Client: The binder covers a surface of dimethylarginine dimethylaminohydrolase from Alphaproteobacteria that is mostly loops, with a few helix and strand residues.

Target sequence: MSINFNNAIVRLPSETIINALSSKGLSPDFLKVKIQHQAYSDTLKEIGLKVKILNPLKNFPDSLFVEDPALVFNKICIILRPGVVERSGEASNLKVDISKFFDKTYTLEQGYVEGGDILRINNHFIIGISGRTNETGAKNLSNIIEKNGGTSEIAITPENTLHFKSECSLLDEETILATDNLIKSDFFNKKYRIIKVPKGEETGANCLRINEHLLIPKGYDRLLDLVSKDYKVRVLDVTEMEKVDAGLSCLSLRW

Starting minibinder, 63 residues: MSEEELVREAKEEIRRLAEYMSEDELLEFLYRYHRRHGLSGQTYQRLIRFVFRVMRERREREQ

Computed backbone of the complex, before any changes:
Amino acid sequence: MSINFNNAIVRLPSETIINALSSKGLSPDFLKVKIQHQAYSDTLKEIGLKVKILNPLKNFPDSLFVEDPALVFNKICIILRPGVVERSGEASNLKVDISKFFDKTYTLEQGYVEGGDILRINNHFIIGISGRTNETGAKNLSNIIEKNGGTSEIAITPENTLHFKSECSLLDEETILATDNLIKSDFFNKKYRIIKVPKGEETGANCLRINEHLLIPKGYDRLLDLVSKDYKVRVLDVTEMEKVDAGLSCLSLRW
Amino acid sequence: MSEEELVREAKEEIRRLAEYMSEDELLEFLYRYHRRHGLSGQTYQRLIRFVFRVMRERREREQ
């Protein structure tokens, strides 16, 4: 199941997060990041997950975004290859920290993939080609997924998309929340119900479904109204993470 | 130079270097170029994607 989890891994932010990559040219406040990260971690514990907390990596400002250097499913871990020089080395550090929690560890040896480009729906994986994931990486990841009980497909995201999941999230096993930019690409299978993120609230697209709870970012009142009709919502403040192009799914690995 | 001119220069150099360099080496070139000229984050992101495109084209020629 792609929405049911018992475990999470998070990494504490380092002071160096003020130097994290930002398409917006913004810099987060470290104290506020710490507060928001703590609230996120506490929420995962409150909704029933066993949370493992990793130490910060001072040399890697973006390293709290543990979703990008790894993919976990079916008791395996796949160590990915981030597509930007500033994040090289995060994957090898994460491999050392997390391999013990999984039966098998694979390492992507060629191409580039970041976990923010992978949308899992049940046992099917949509791998988005982006500015961080290339075709070579996506094909190699697809092979590993398929050897380990999954199915996959590769989709090309719009040219202005940083990560696939910056513009979509899974609300349930039949329903995808997506931005208009991504919907216009017309690559989602017609069997999925698509809910459009309200105009002006596109940054709120990165929601996170965990068991019966839908976590949504604070500050998107129209999105909140829209999804509260059908989902049990919990609002979390990730405004500092948003300054550096990150959201709710970026902060943890879940299985 | 304007950012538009920097992008044109970077793309020309990436295409030339792609005949000799690995994708890792091209991304390192682009990283150093970005540091020297202070490209916007959005432009840097788009040029990374351009590197991926150029290297895909090279691999297709070599198949």

Consultant: The binder meets that surface with its second and third helices. Every verdict on binding here comes from assessing the interface of a predicted structure, so structures and outcomes alike are computed, not measured.

Client: With the start as our incumbent, what does I48S in helix 3 do?

Consultant: It is predicted to be damaging. Isoleucine rests against target V84, whereas serine touches target G131, and binder R49 loses its hydrogen bond to the target's I129 backbone. Serine probably gives up packing without gaining a bond in return.

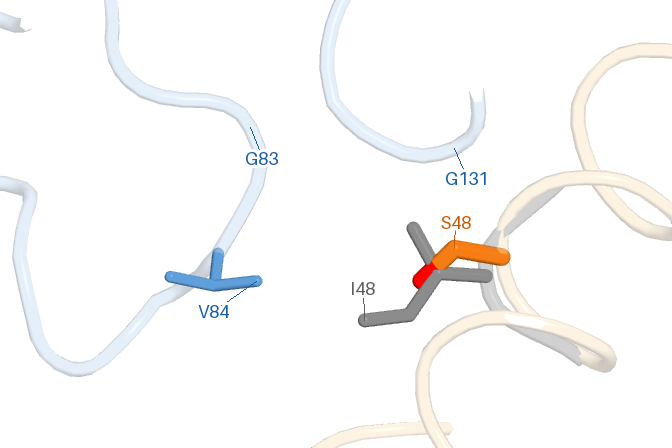
I48S beside target G83, V84 and G131, with the old side chain gray, the new one orange and target residues blue. These views use one predicted model apiece and draw its polar contacts as dashes; a bond that most other predictions lack is treated as absent in the text.

Client: And Y44E, a turn earlier?

Consultant: This swap is predicted to be severely damaging. Tyrosine lies against target V84 and E86 and hydrogen-bonds to the latter, while the mutant has no reliable placement. Losing the ring and bringing a negative charge near E86 may both matter.

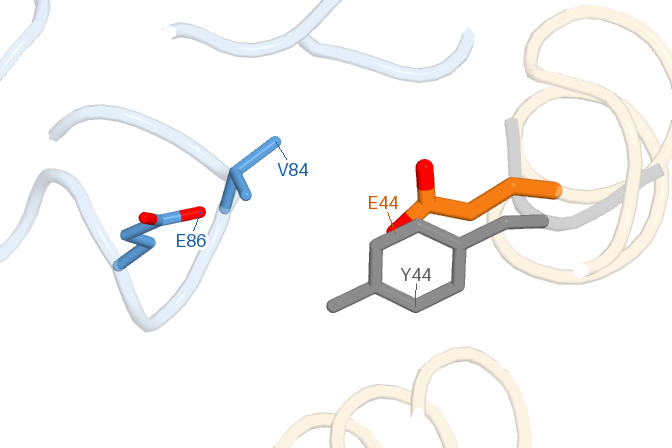
Y44E with target V84 and E86.

Client: What about R49F, also in helix 3?

Consultant: The prediction is strongly damaging. Arginine hydrogen-bonds to the target backbone at I129, T157 and P158. Phenylalanine's side chain cannot donate such bonds, which may be why no dependable complex emerges.

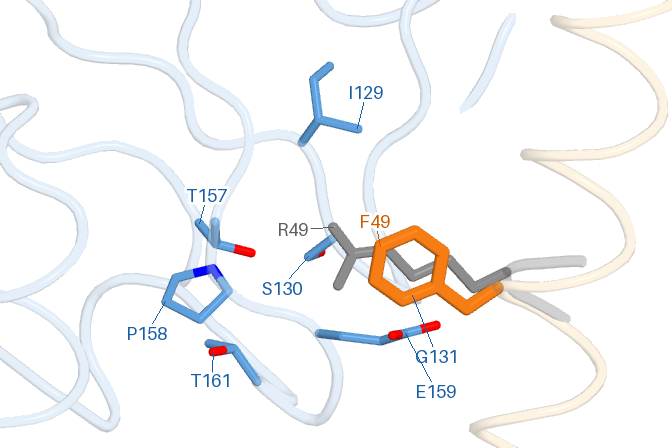
R49F among target I129, G131, T157, P158 and E159.

Client: How does E23R in helix 2 fare?

Consultant: It is predicted to be very damaging. Glutamate leans on target Y112 and hydrogen-bonds to target N134; with arginine, the binder's position becomes uncertain. A longer, oppositely charged side chain presumably cannot keep that arrangement.

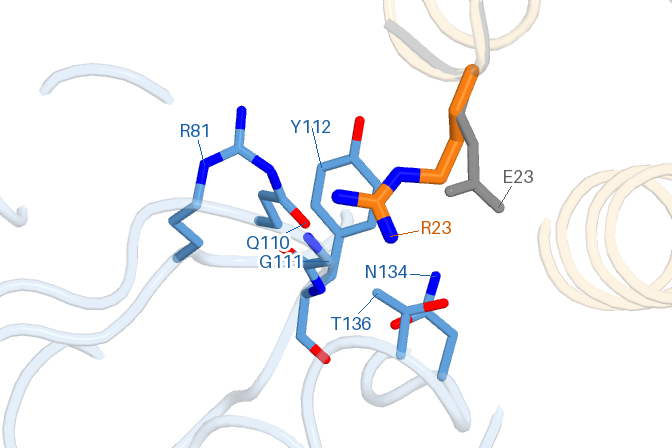
E23R laid onto the earlier design's pose, near target R81, Y112 and N134.

Client: Back at position 49, what of R49H?

Consultant: Histidine is predicted to be highly damaging as well, leaving no convincing docking. It can form hydrogen bonds, but likely lacks the reach and multiple donors that let arginine bridge separate stretches of target backbone.

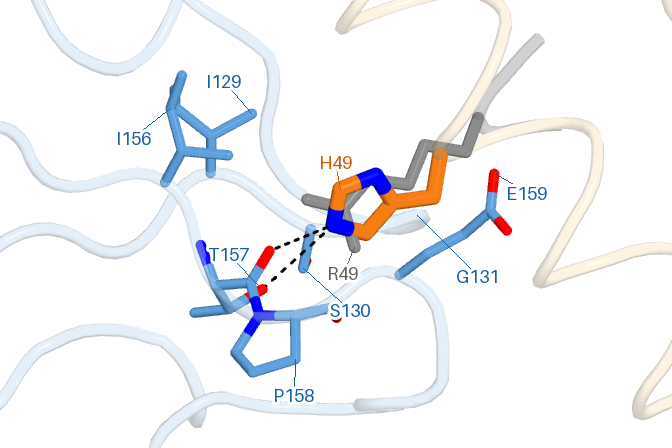
R49H with target I129 to G131 and I156 to E159.

Client: And L27Y in helix 2?

Consultant: Severely damaging, by prediction. Leucine sits against target Y112, while the mutant cannot be placed with confidence. The space may suit a compact hydrophobic group better than a long ring with a polar tip.

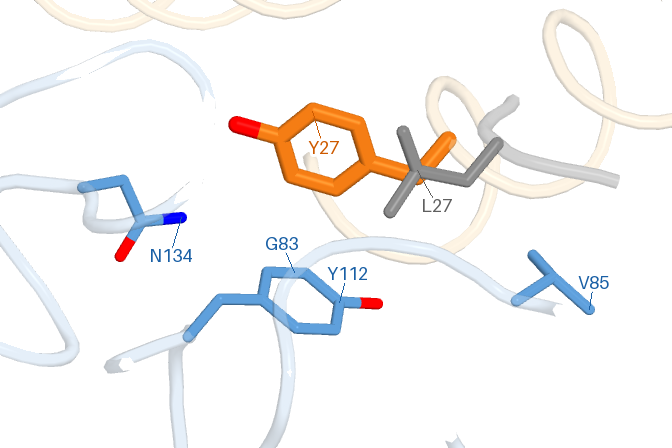
L27Y near target G83, V85, Y112 and N134.

Client: What happens with I48W?

Consultant: This mutant is predicted to be heavily damaging. Tryptophan keeps the contact with target V84 and adds target G83, while binder R59 loses its hydrogen bond to target T136. The bulk may shift the helix, though the contacts hardly explain so large a drop.

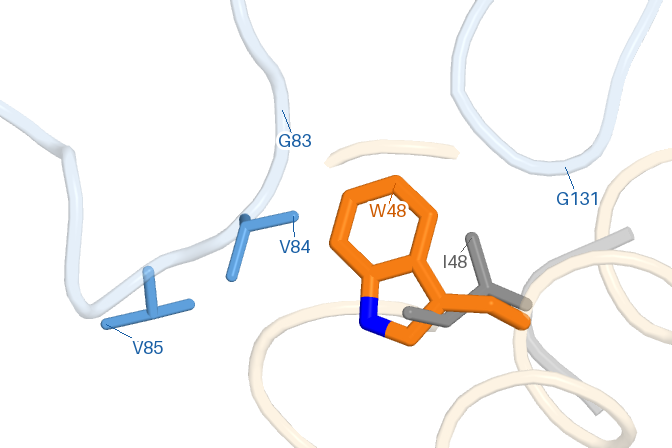
I48W beside target G83, V84, V85 and G131.

Client: And E23D?

Consultant: It is predicted to be strongly damaging despite the unchanged charge, and no trustworthy pose remains. Aspartate, one carbon shorter, may miss glutamate's contacts with target Y112 and N134. Taken with E23R, this suggests that length matters here.

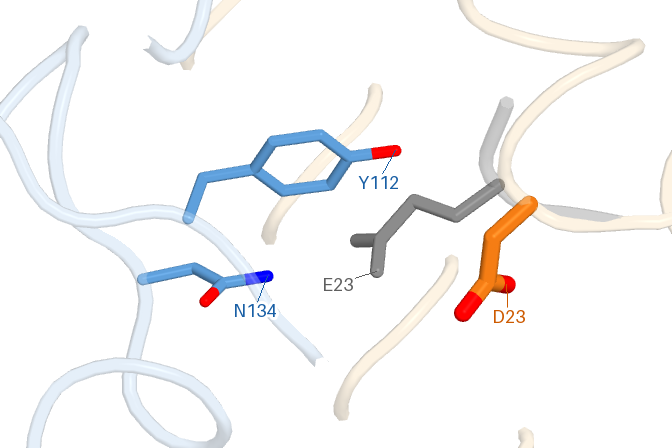
E23D laid onto the earlier design's pose, with target Y112 and N134.

Client: What about I48N?

Consultant: That swap is predicted to be greatly advantageous, and the mutant becomes the incumbent. Isoleucine's packing against target V84 gives way to hydrogen bonds with the backbones of target G83 and G131, and binder F52 now also touches G83. Glycines leave their backbone accessible, and asparagine's amide seems sized to link these two, which neither serine nor tryptophan does.

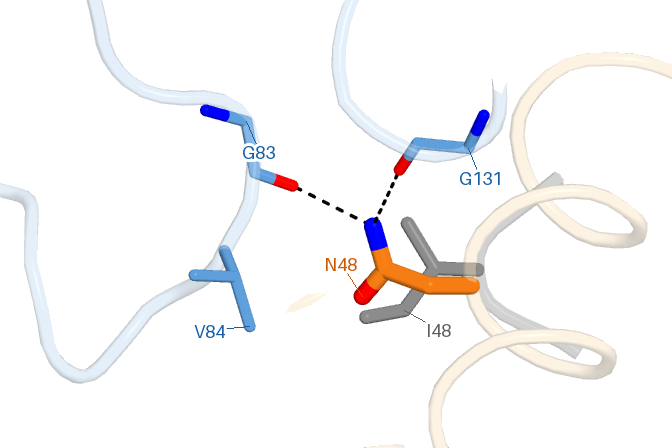
I48N with target G83, V84 and G131.

Client: With N48 carried forward, how does R49N do?

Consultant: The computed effect is very damaging. Asparagine merely touches target G131, arginine's hydrogen bonds vanish, and binder R56 loses its salt bridge to target E135. All three replacements point to a need for arginine's long, donor-rich side chain.

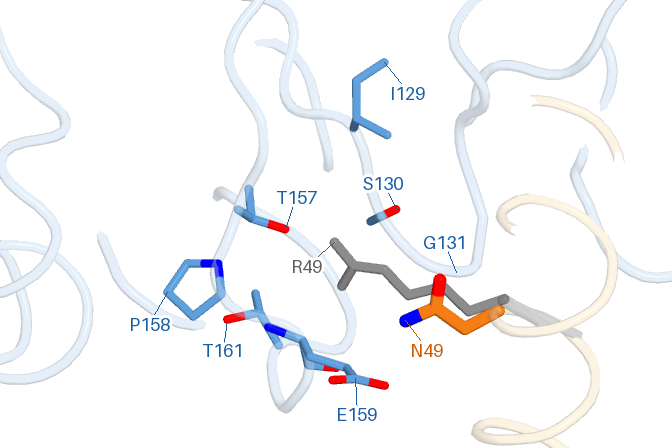
R49N among target I129, G131, T157, P158 and E159.

Client: And R53K, a turn along helix 3?

Consultant: It is predicted to be tolerated, with no real change, so the incumbent stays. Arginine forms a salt bridge with target E159, while lysine finds no lasting partner. That bridge apparently contributes little.

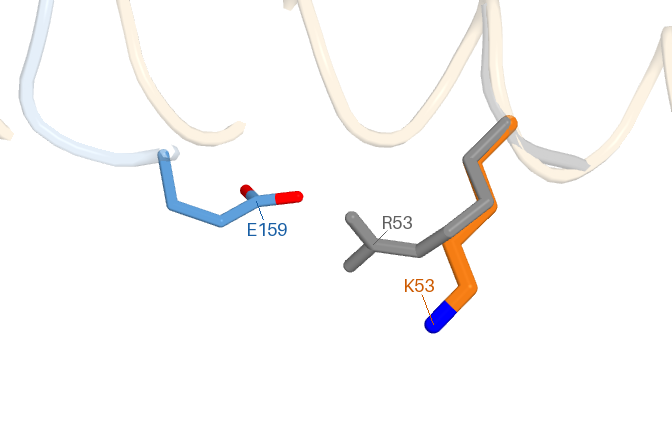
R53K with target E159.

Client: What does E28I in helix 2 do?

Consultant: The prediction is that it is tolerated, level with the incumbent, and it is not kept. Either side chain only grazes target V85, so its chemistry probably matters little. The bridge from binder R56 to target E135 disappears without evident cost.

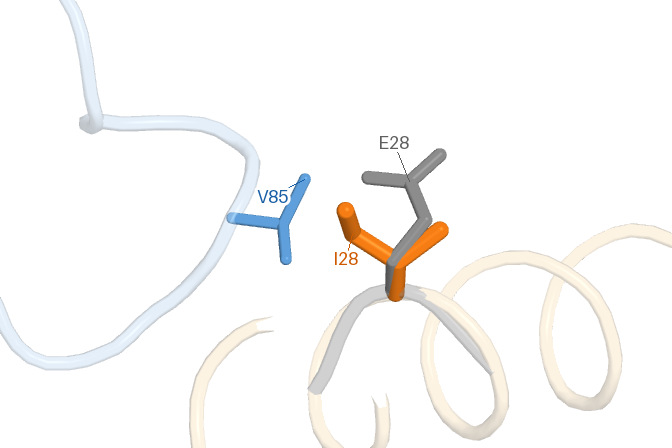
E28I with target V85.

Client: And Y31H, further along that helix?

Consultant: Histidine is predicted to be tolerated but brings no gain, so tyrosine stays. Both rings lie against target V85 and E86, which may explain the tie. Histidine's added hydrogen bond to E86 yields no net benefit.

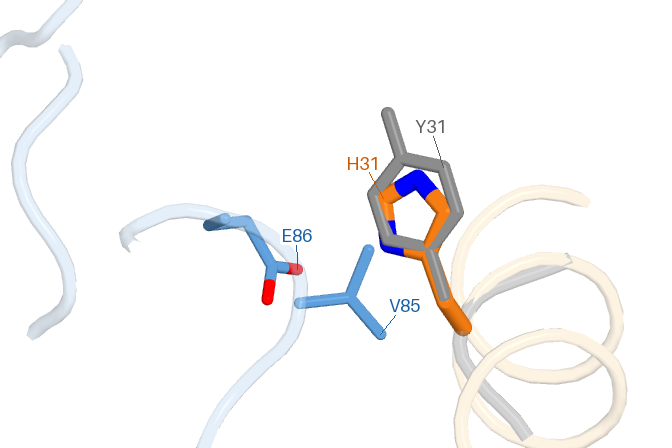
Y31H beside target V85 and E86.

Client: How about Q42T, early in helix 3?

Consultant: This too is predicted to be tolerated, essentially neutral, and the incumbent stands. Glutamine just brushes target S23, whereas threonine hydrogen-bonds to its backbone. The new bond may only repay the cost of displacing water.

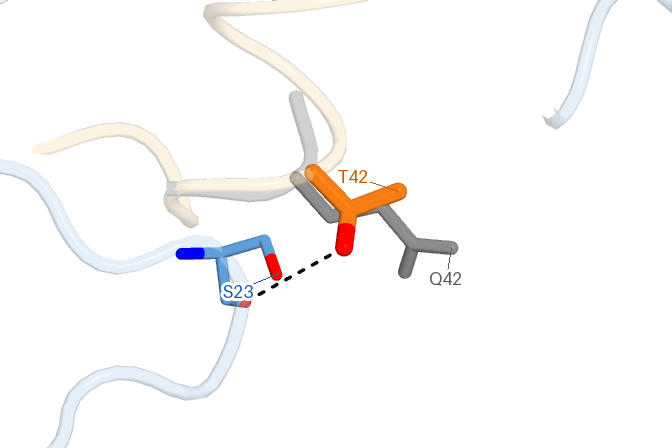
Q42T with target S23.

Client: What of Y31W?

Consultant: Tryptophan is predicted to be severely damaging. It still meets target V85 and E86, but binder Y44 loses touch with target V84, and binder F52 with target G83. The larger ring plausibly pushes other parts of the interface apart.

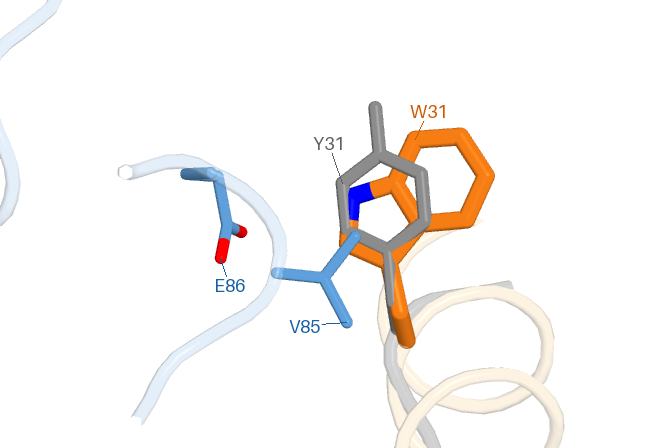
Y31W beside target V85 and E86.

Client: And Y31T?

Consultant: Damaging, according to the prediction. Threonine keeps target V85 but loses target E86, and a new contact between binder E28 and V85 does not compensate. Judging from all three swaps, a single ring seems to cover both residues without crowding.

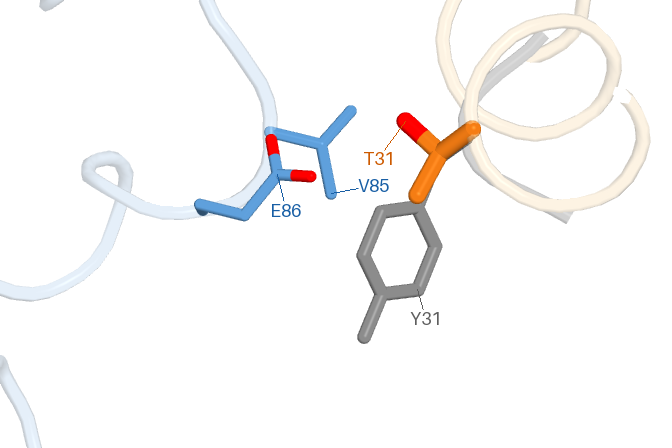
Y31T beside target V85 and E86.

Client: What happens with Q45Y in helix 3?

Consultant: It is predicted to be advantageous, and this mutant takes over as incumbent. With N48 in place, glutamine only rests against target L162. Tyrosine lies against target G131, T161 and L162 and hydrogen-bonds to the backbone of each. Its ring likely fills space between the loops while carrying a hydroxyl within reach of their backbones.

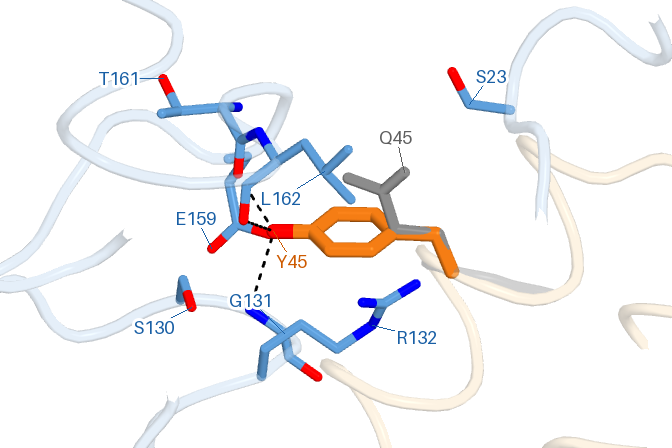
Q45Y among target G131, R132, T161 and L162.

Client: Which design is best overall?

Consultant: The one carrying Q45Y/I48N. Together these swaps are predicted to be greatly advantageous over the start, and the interface is modelled with confidence.

Final sequence: MSEEELVREAKEEIRRLAEYMSEDELLEFLYRYHRRHGLSGQTYYRLNRFVFRVMRERREREQ

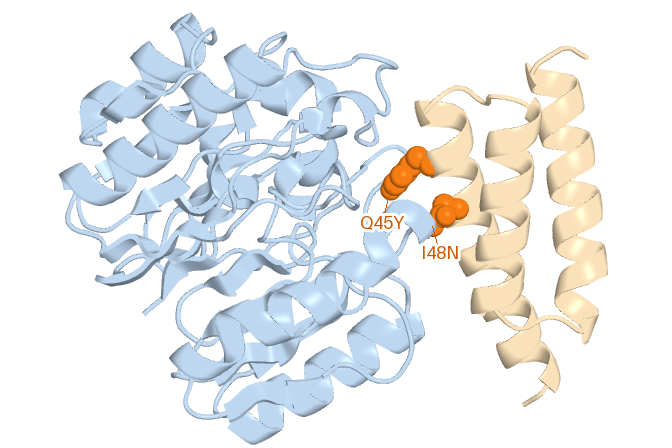
The whole final complex, target pale blue and binder pale orange, with the Q45Y/I48N side chains as orange spheres.

Client: So what does this target want from a binder?

Consultant: The predictions favor side chains that hydrogen-bond to its accessible backbone. On binder helix 3, that means asparagine at 48 for target G83 and G131, tyrosine at 45 for target G131, T161 and L162, and arginine at 49 for target I129 and T157 to E159. Tyrosine at 44 covers target V84 and E86.

On helix 2, they favor glutamate at 23 and leucine at 27 against target Y112, and a single ring, tyrosine or histidine, at 31. Binder D24 forms a salt bridge with target R81 and binder F52 packs broadly, but no swap tests either. Binder positions 28, 42 and 53 each accept the one substitution tried.

The predictions argue against replacing binder R49 or E23, and against glutamate at 44, tyrosine at 27, tryptophan at 31 or 48, threonine at 31 and serine at 48. An extra hydrogen bond alone does not ensure a predicted gain: both advantageous swaps link separate stretches of target backbone through one residue.